# Side-chain swaps in a minibinder against archaeal ribonuclease P protein component 2

The target was protein component 2 of archaeal ribonuclease P, the enzyme that trims the 5′ ends of precursor tRNAs.

Target sequence: MILPSSRHKKRYIYFEVISDEKVFKDEVKKGIYDTALRFLGEDGFSKAGIQIVNDNIIRVDSQYKDTMIAVLSLVRRIGEKQIVINTLKTSGSIKKLAKNEVLKKDGKRFSQ

The site spanned two helical segments, one bearing Phe39 and the other running from Asp66 to Leu74, together with strands around Ile18 and Val84 and loops carrying Asp20, Arg76 and Gln82. The binder was a helical miniprotein of 68 residues.

Starting binder sequence: NFDFMIEVVKEWKNAAPSLLPHVIKNGKKLFEIVKNLGIFSEKELEIIEEVMEEVFEEIEEELEELEQ

Co-folded model of the target and the binder:
């Protein structure tokens, strides 16, 4: 019997990147996706529902939260630059992860 | 993914010195997570643990030398 598994709940992971060199956001994203693909394989990667929401937050299907933390711990390099990615916090709500005026929606309207 | 994990763990000792404390912390976290995920056999977990212990020992020795 198959239970109605609606939409699979999401989990948000807040992380930091530690490096001796400057690494750009796009480089970090590529390193995370590449590592996830290598660890999970194509099938697992597609099922994990990985979305990098902003510079420091990743969204995944909730059942892949621990797997994604393992992936982040496995990221070592972006190109020749060495990095370490630390998981700082996880939550079912992005609002709990980030203290940011943009996320609060109370900044003055001068950009979208 | 077992071979990939071993490859990555062995690379940890080559991390820049400022990163080494973070590597150890993340490595211990990684082992606990994969142990509980059930994706590796007991034999694979033994090998991973042995490789990690060897790598962590090397890193700790390097860190001690740097603090002289």
């Amino acid at each position: 019997m198959i239970l109605p598994s609606s939409r699979h709940k999401k989990r948000y992971i807040y992380f930091e990147v530690i490096s001796d060199e400057k690494v750009f956001k796009d480089e970090v994203k590529k390193g995370i996706y590449d590592t996830a693909l290598r660890f999970l394989g194509e099938d697992g990667f597609s099922k994990a529902g990985i979305q990098i929401v902003n510079d420091n937050i990743i969204r995944v299907d909730s059942q892949y939260k621990d797997t994604m933390i393992a992936v982040l711990s496995l990221v070592r390099r972006i190109g020749e630059k060495q990095i370490v990615i630390n998981t700082l916090k996880t939550s079912g709500s992005i609002k709990k992860l980030a203290k940011n005026e943009v996320l609060k929606k109370d900044g003055k309207r001068f950009s979208q | 993914n077992f071979d990939f994990m071993i490859e990555v763990v062995k690379e940890w000792k080559n991390a820049a010195p400022s990163l080494l404390p973070h590597v150890i912390k993340n490595g211990k976290k990684l082992f606990e997570i994969v142990k509980n995920l059930g994706i590796f056999s007991e034999k694979e977990l033994e090998i991973i643990e042995e490789v990690m212990e060897e790598v962590f020992e090397e890193i700790e020795e390097e860190l001690e030398e740097l603090e002289q």

All structures and outcomes described here came from computation, and none from experiment. Each round made two swaps in the incumbent, the best design up to that point, and was judged against it.

## 1. Positions 4 and 29

With tryptophan in place of Phe4 and arginine in place of Lys29, predicted binding was stronger, and this design became the incumbent. The larger ring kept phenylalanine's contacts with the target's Thr35, Arg38 and Phe39 and also reached Leu74. Where lysine had only grazed the target, arginine lay against Ile69 and Thr87 and hydrogen-bonded to the Thr87 backbone. Either gain may have contributed.

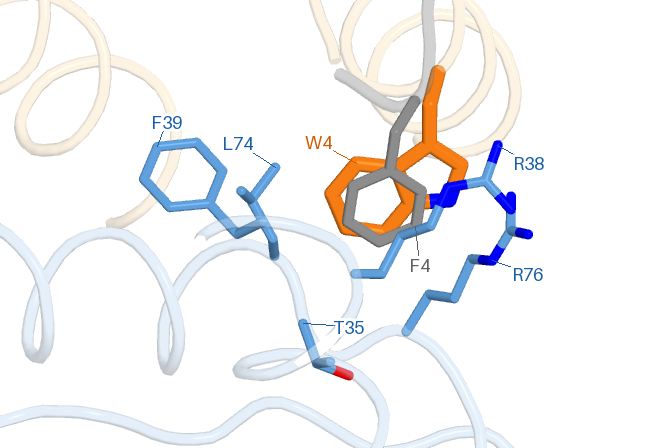
Tryptophan in place of Phe4 near Thr35, Arg38, Phe39 and Leu74, with the old side chain gray, the new one orange and target residues blue. Only one of the repeated predictions is pictured each time, with dashes for its possible hydrogen bonds; the discussion ignores those that don't recur across predictions.

## 2. Positions 30 and 33

Isoleucine in place of Leu30 and valine in place of Ile33 made predicted binding much weaker. Isoleucine still met the target's Ala70, Ser73 and Leu74, but the shorter valine lost Ile69, as did the binder's Arg29, which also lost its hydrogen bond. Both new residues branch close to the backbone and may have fitted poorly between helices.

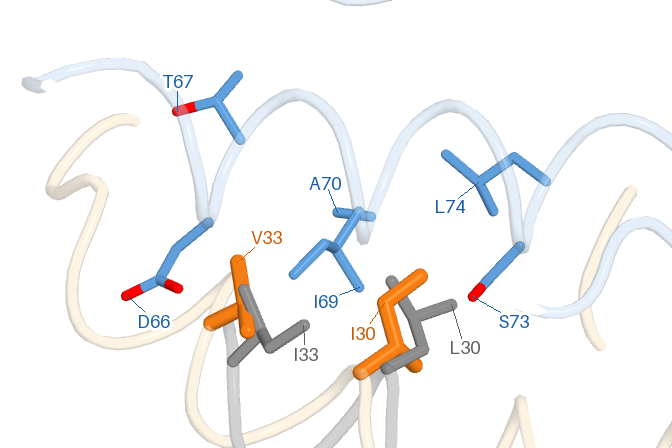
Isoleucine in place of Leu30 and valine in place of Ile33, near Asp66, Ile69, Ala70 and Leu74.

## 3. Positions 7 and 16

Leucine in place of Glu7, with valine in place of Ala16, left predicted binding essentially unchanged, so the incumbent stayed. Glutamate had only brushed the target's Arg76, and leucine found no lasting partner. Valine preserved the hydrogen bond to the target's Gln82, which came from the binder's backbone and needed no particular side chain.

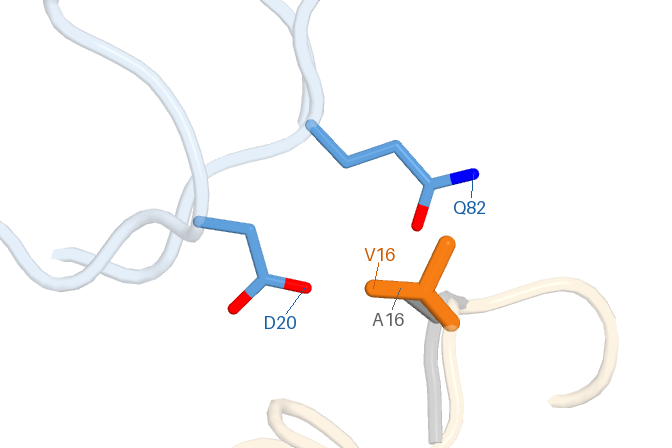
Valine in place of Ala16, near Asp20 and Gln82.

## 4. Positions 1 and 18

Predicted binding was weaker with tyrosine in place of Asn1 and lysine in place of Ser18. Tyrosine kept the hydrogen bond to the backbone of the target's Phe39 and also rested against that residue. Lysine exchanged serine's bond to the target's Asp20 for one to the Ser19 backbone. Elsewhere, the binder's Glu11 lost a salt bridge to Arg76, so the cause was ambiguous.

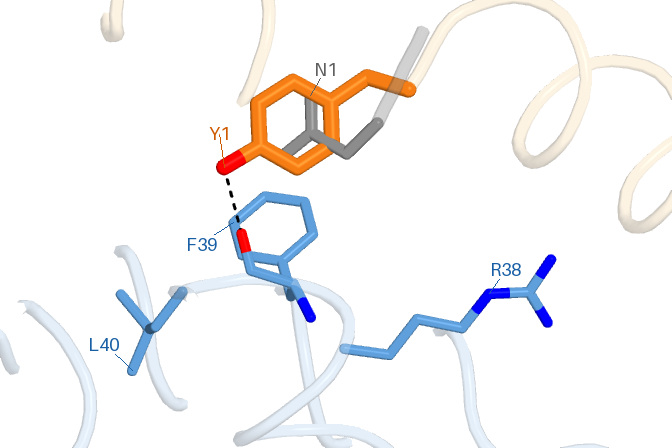
Tyrosine in place of Asn1, near Arg38, Phe39 and Leu40.

## 5. Positions 18 and 33

Arginine in place of Ser18 and valine in place of Ile33 had little effect on predicted binding, and neither was kept. Arginine, like lysine, left the target's Asp20 for the Ser19 backbone. Valine this time retained Asp66 and Ile69 and added Ala70. Its apparent tolerance pointed to isoleucine at position 30 as the likelier problem in round 2.

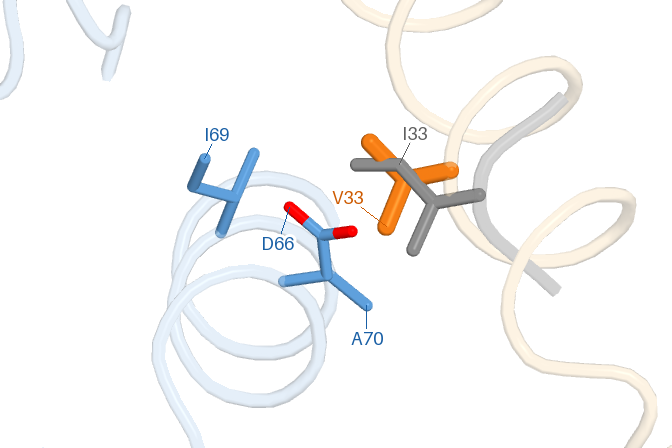
Valine in place of Ile33, near Asp66, Ile69 and Ala70.

## 6. Positions 19 and 37

Arginine in place of Leu19, paired with glutamate in place of Leu37, weakened predicted binding. Arginine kept leucine's contacts with the target's Ile18, Gln82, Ile83 and Val84, adding a salt bridge to Asp20 and a hydrogen bond to Gln82. Glutamate bonded to Thr67, which leucine had scarcely reached. The cost of stripping water from the new charges may have outweighed these gains.

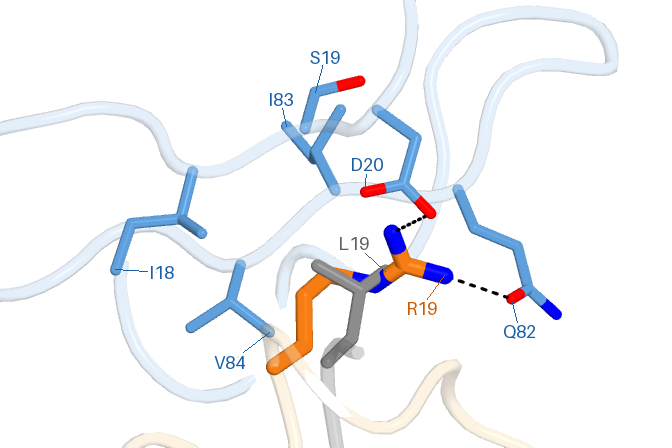
Arginine in place of Leu19, near Ile18, Asp20, Gln82 and Val84.

## 7. Positions 1 and 5

Methionine in place of Asn1 and phenylalanine in place of Met5 gave stronger predicted binding and a new incumbent. Position 1 traded its hydrogen bond for nonpolar contact with the target's Phe39. At position 5, where methionine had just skimmed Leu74, the ring engaged both Phe39 and Leu74. Fuller burial of this hydrophobic patch plausibly outweighed the loss of the salt bridge from the binder's Glu11 to Arg76.

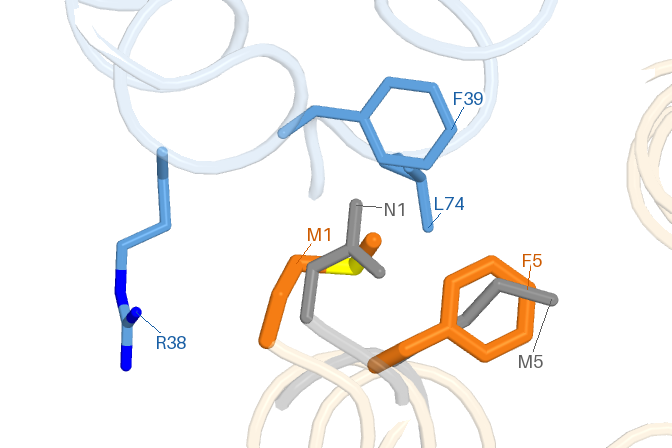
Methionine in place of Asn1 and phenylalanine in place of Met5, near Arg38, Phe39 and Leu74.

## 8. Positions 16 and 30

When serine stood in place of Ala16 and glutamine in place of Leu30, predicted binding was weaker. Serine added a hydrogen bond to the target's Asp20, while glutamine kept leucine's neighbours and bonded to the Ala70 backbone. An amide was probably a poor substitute for hydrocarbon beside Ala70 and Leu74, even with that bond.

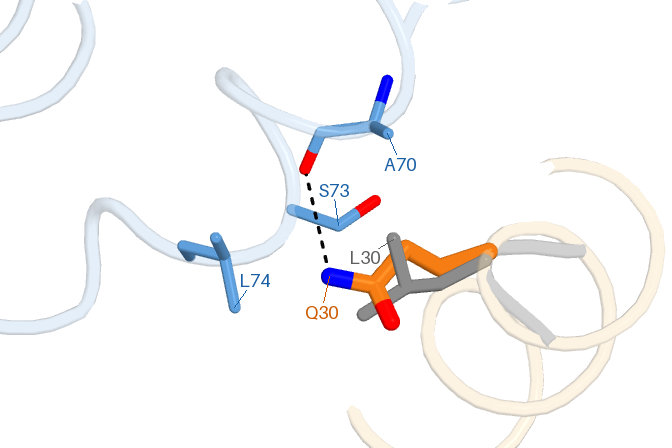
Glutamine in place of Leu30, near Ala70, Ser73 and Leu74.

## 9. Positions 1 and 30

Much weaker predicted binding followed from tyrosine in place of Met1 and phenylalanine in place of Leu30. Tyrosine gave up methionine's contact with the target's Phe39. The ring at position 30 extended to Phe39, but the binder's Leu37 lost that residue and Trp4 lost Thr35, suggesting that the added bulk disturbed the surrounding fit.

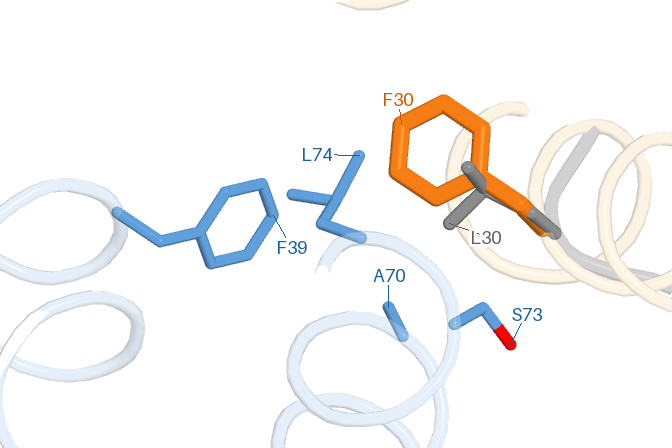
Phenylalanine in place of Leu30, near Phe39, Ala70, Ser73 and Leu74.

## 10. Positions 18 and 30

Threonine in place of Ser18 and methionine in place of Leu30 produced weaker predicted binding. Threonine maintained the hydrogen bond to the target's Asp20, whereas methionine held Ala70 and Ser73 but lost Leu74. The unbranched chain perhaps filled this space less well than leucine.

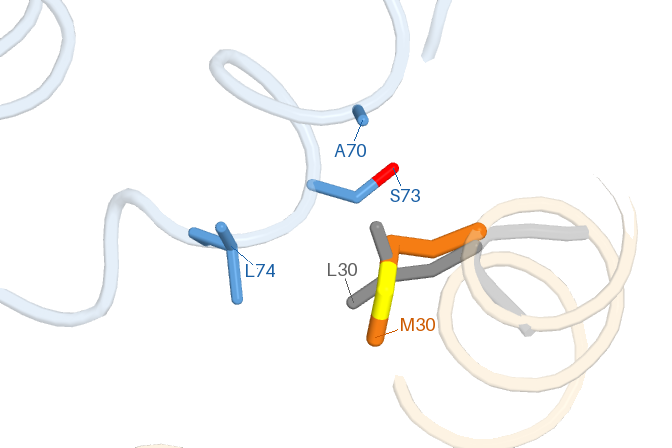
Methionine in place of Leu30, near Ala70, Ser73 and Leu74.

## 11. Positions 30 and 39

With lysine in place of Leu30 and serine in place of the binder's Ile39, predicted binding was far weaker. Lysine largely withdrew from the surface leucine had covered, and serine hardly reached the target's Phe39. The binder's Asn26 also lost its hydrogen bonds to Ile85 and Asn86. Removing these nonpolar anchors seemed to loosen the neighbouring interface too.

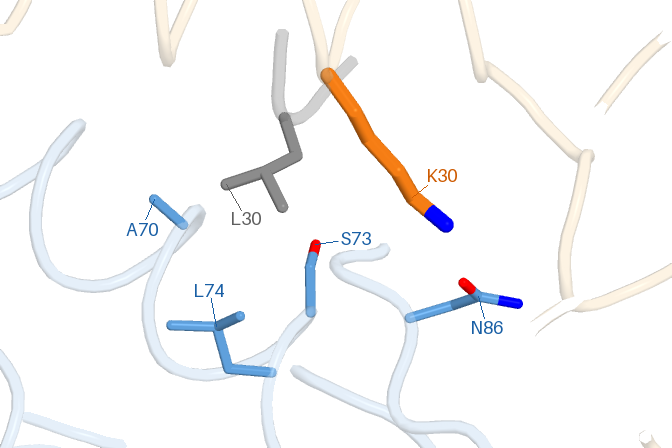
Lysine in place of Leu30, near Ala70, Ser73, Leu74 and Asn86.

## 12. Positions 4 and 15

Phenylalanine in place of Trp4 and phenylalanine in place of Ala15 yielded about the same predicted binding, and the incumbent stood. Position 4 lost the target's Leu74, while position 15, previously marginal, met Arg76, Gln82 and Val84. The changes may have cancelled, or tryptophan may have offered little beyond phenylalanine.

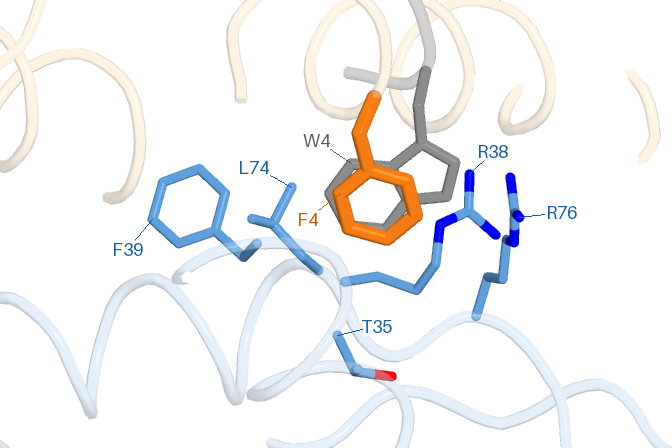
Phenylalanine in place of Trp4, near Thr35, Arg38, Phe39 and Leu74.

## 13. Positions 1 and 26

Tyrosine in place of Met1 and tyrosine in place of Asn26 weakened predicted binding greatly. Position 1 again slipped from the target's Phe39. At position 26, the ring lay on Val84 and Asn86 and still bonded to Asn86, but lost asparagine's bond to the Ile85 backbone. The binder's Arg29 also drew back from Ile69 and Thr87, suggesting that the strand edge suited a compact amide better.

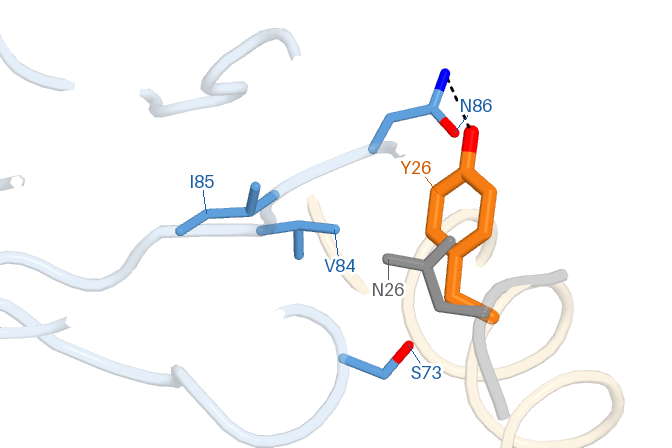
Tyrosine in place of Asn26, near Ser73, Val84, Ile85 and Asn86.

## 14. Positions 15 and 29

Predicted binding hardly moved with valine in place of Ala15 and isoleucine in place of Arg29, and neither swap was retained. Valine made firmer contact with the target's Gln82. Isoleucine lost arginine's hold on Thr87 and only grazed Ile69, so that hold was apparently dispensable or offset by gains elsewhere.

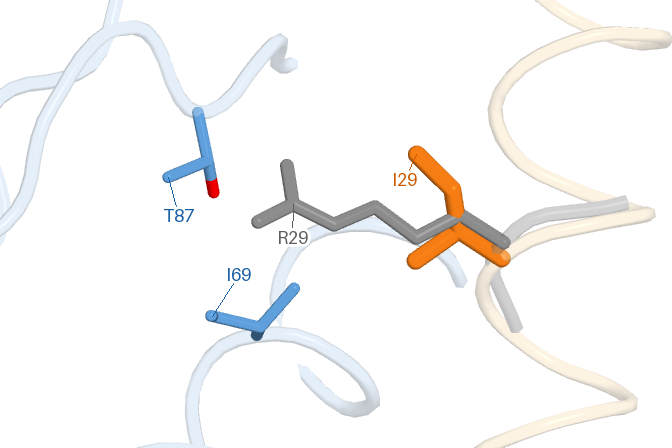
Isoleucine in place of Arg29, near Ile69 and Thr87.

## 15. Positions 8 and 16

Leucine in place of Val8 and glycine in place of Ala16 resulted in weaker predicted binding. The contacts offered no explanation: position 8 still met the target's Leu74, and position 16 still bonded to Gln82. Glycine may have made the binder's loop too flexible.

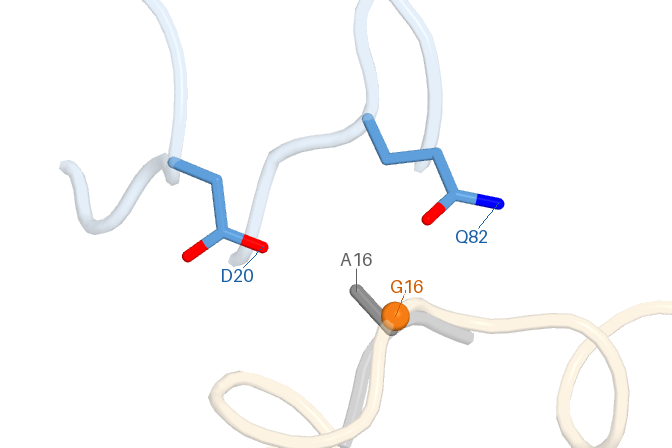
Glycine in place of Ala16, near Asp20 and Gln82.

## 16. Positions 15 and 16

For glycine in place of Ala15 and aspartate in place of Ala16, predicted binding was weaker. Position 15 remained peripheral. Aspartate kept the backbone bond to the target's Gln82 but lay directly against the like-charged Asp20. That close approach, or a loop loosened by glycine, could have been responsible.

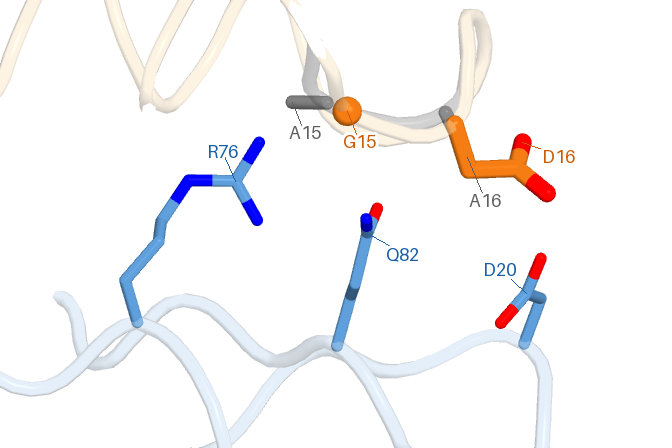
Glycine in place of Ala15 and aspartate in place of Ala16, near Asp20, Arg76 and Gln82.

## 17. Positions 1 and 4

Valine in place of Met1, together with aspartate in place of Trp4, left predicted binding much weaker. Valine still touched the target's Phe39. Aspartate formed a salt bridge with Arg38 but lost Thr35 and Leu74, and the binder's Phe5 and Leu37 parted from Phe39. An ion pair apparently could not replace a ring within this hydrophobic cluster.

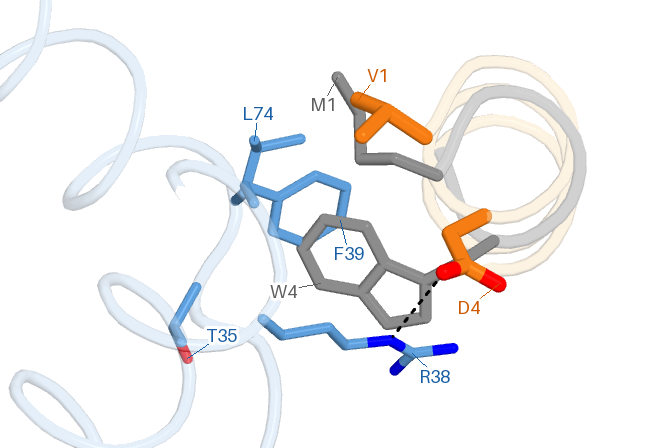
Valine in place of Met1 and aspartate in place of Trp4, near Thr35, Arg38, Phe39 and Leu74.

## 18. Positions 19 and 29

Weaker predicted binding came with asparagine in place of Leu19 and histidine in place of Arg29. Asparagine retained the target's Val84 but lost Ile18 and Gln82, and the binder's loop lost its backbone bonds to Gln82. Histidine lost Thr87. Since isoleucine had done likewise without evident penalty, position 19 was the likelier cause.

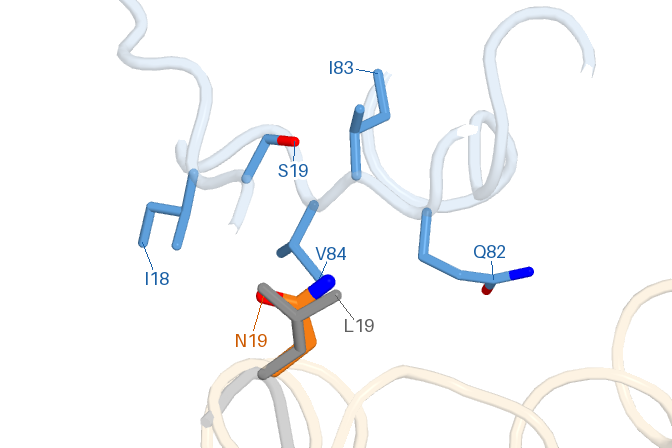
Asparagine in place of Leu19, near Ile18, Gln82 and Val84.

## 19. Positions 12 and 16

Methionine in place of Trp12 and glutamate in place of Ala16 made predicted binding stronger, and the design became the incumbent. Methionine gave up tryptophan's contact with the target's Arg76. Glutamate kept the backbone bond to Gln82 and now also lay against that residue, despite the nearby negative charges of Asp20 and Glu21. Its extra length may have spared it aspartate's direct encounter with Asp20, but the contacts did not clearly explain the gain.

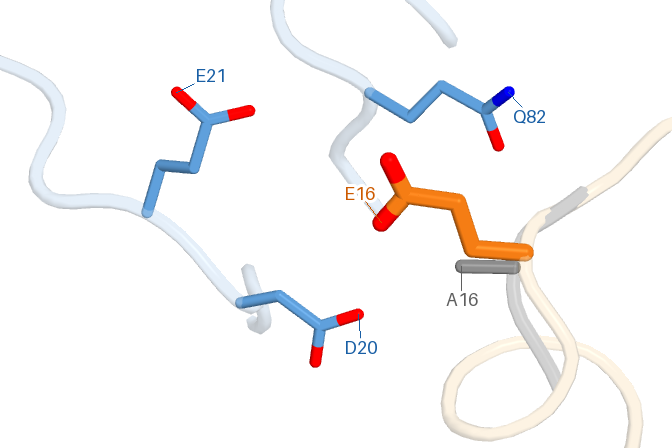
Glutamate in place of Ala16, near Asp20, Glu21 and Gln82.

## The final design and the target's preferences

The design from round 19 was the best overall, with far stronger predicted binding than the start and a confidently modelled interface. It carried Met1, Trp4, Phe5, Met12, Glu16 and Arg29 from rounds 1, 7 and 19.

Final binder sequence: MFDWFIEVVKEMKNAEPSLLPHVIKNGKRLFEIVKNLGIFSEKELEIIEEVMEEVFEEIEEELEELEQ

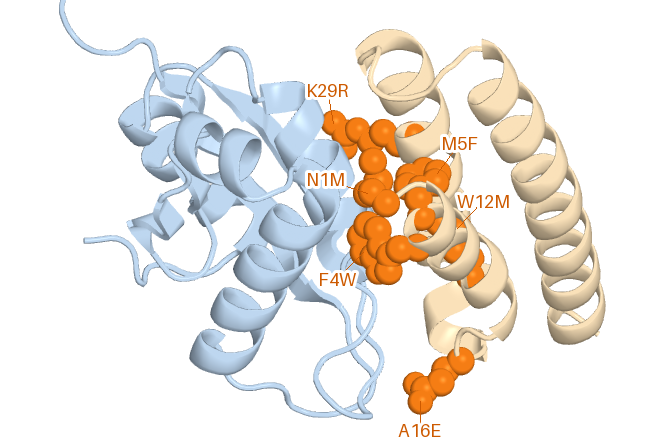
The final complex, with the target pale blue, the binder pale orange and side chains that differ from the start as orange spheres.

Because swaps came in pairs, preferences at single positions remained inferences. The predictions favored nonpolar cover for the target's Phe39 and Leu74, supplied by aromatic rings at binder positions 4 and 5, supported by Met1, Val8, Leu37 and Ile39. They also favored leucine at position 30, against Ala70, Ser73 and Leu74, where every replacement accompanied weaker predicted binding.

Along the target's strands, the predictions favored leucine at binder position 19, over Ile18 and Val84, and a compact asparagine at 26, bonded to the Ile85 backbone. Arginine at 29 reached Thr87 but appeared replaceable. The binder's loop held Gln82 through its backbone, with glutamate at 16 in the best design.

The choices to avoid, by these predictions, were glycine in that loop, tyrosine at position 1 or 26, and polar or charged residues in place of the nonpolar anchors at 4, 19 and 30, even when they offered a new hydrogen bond or salt bridge.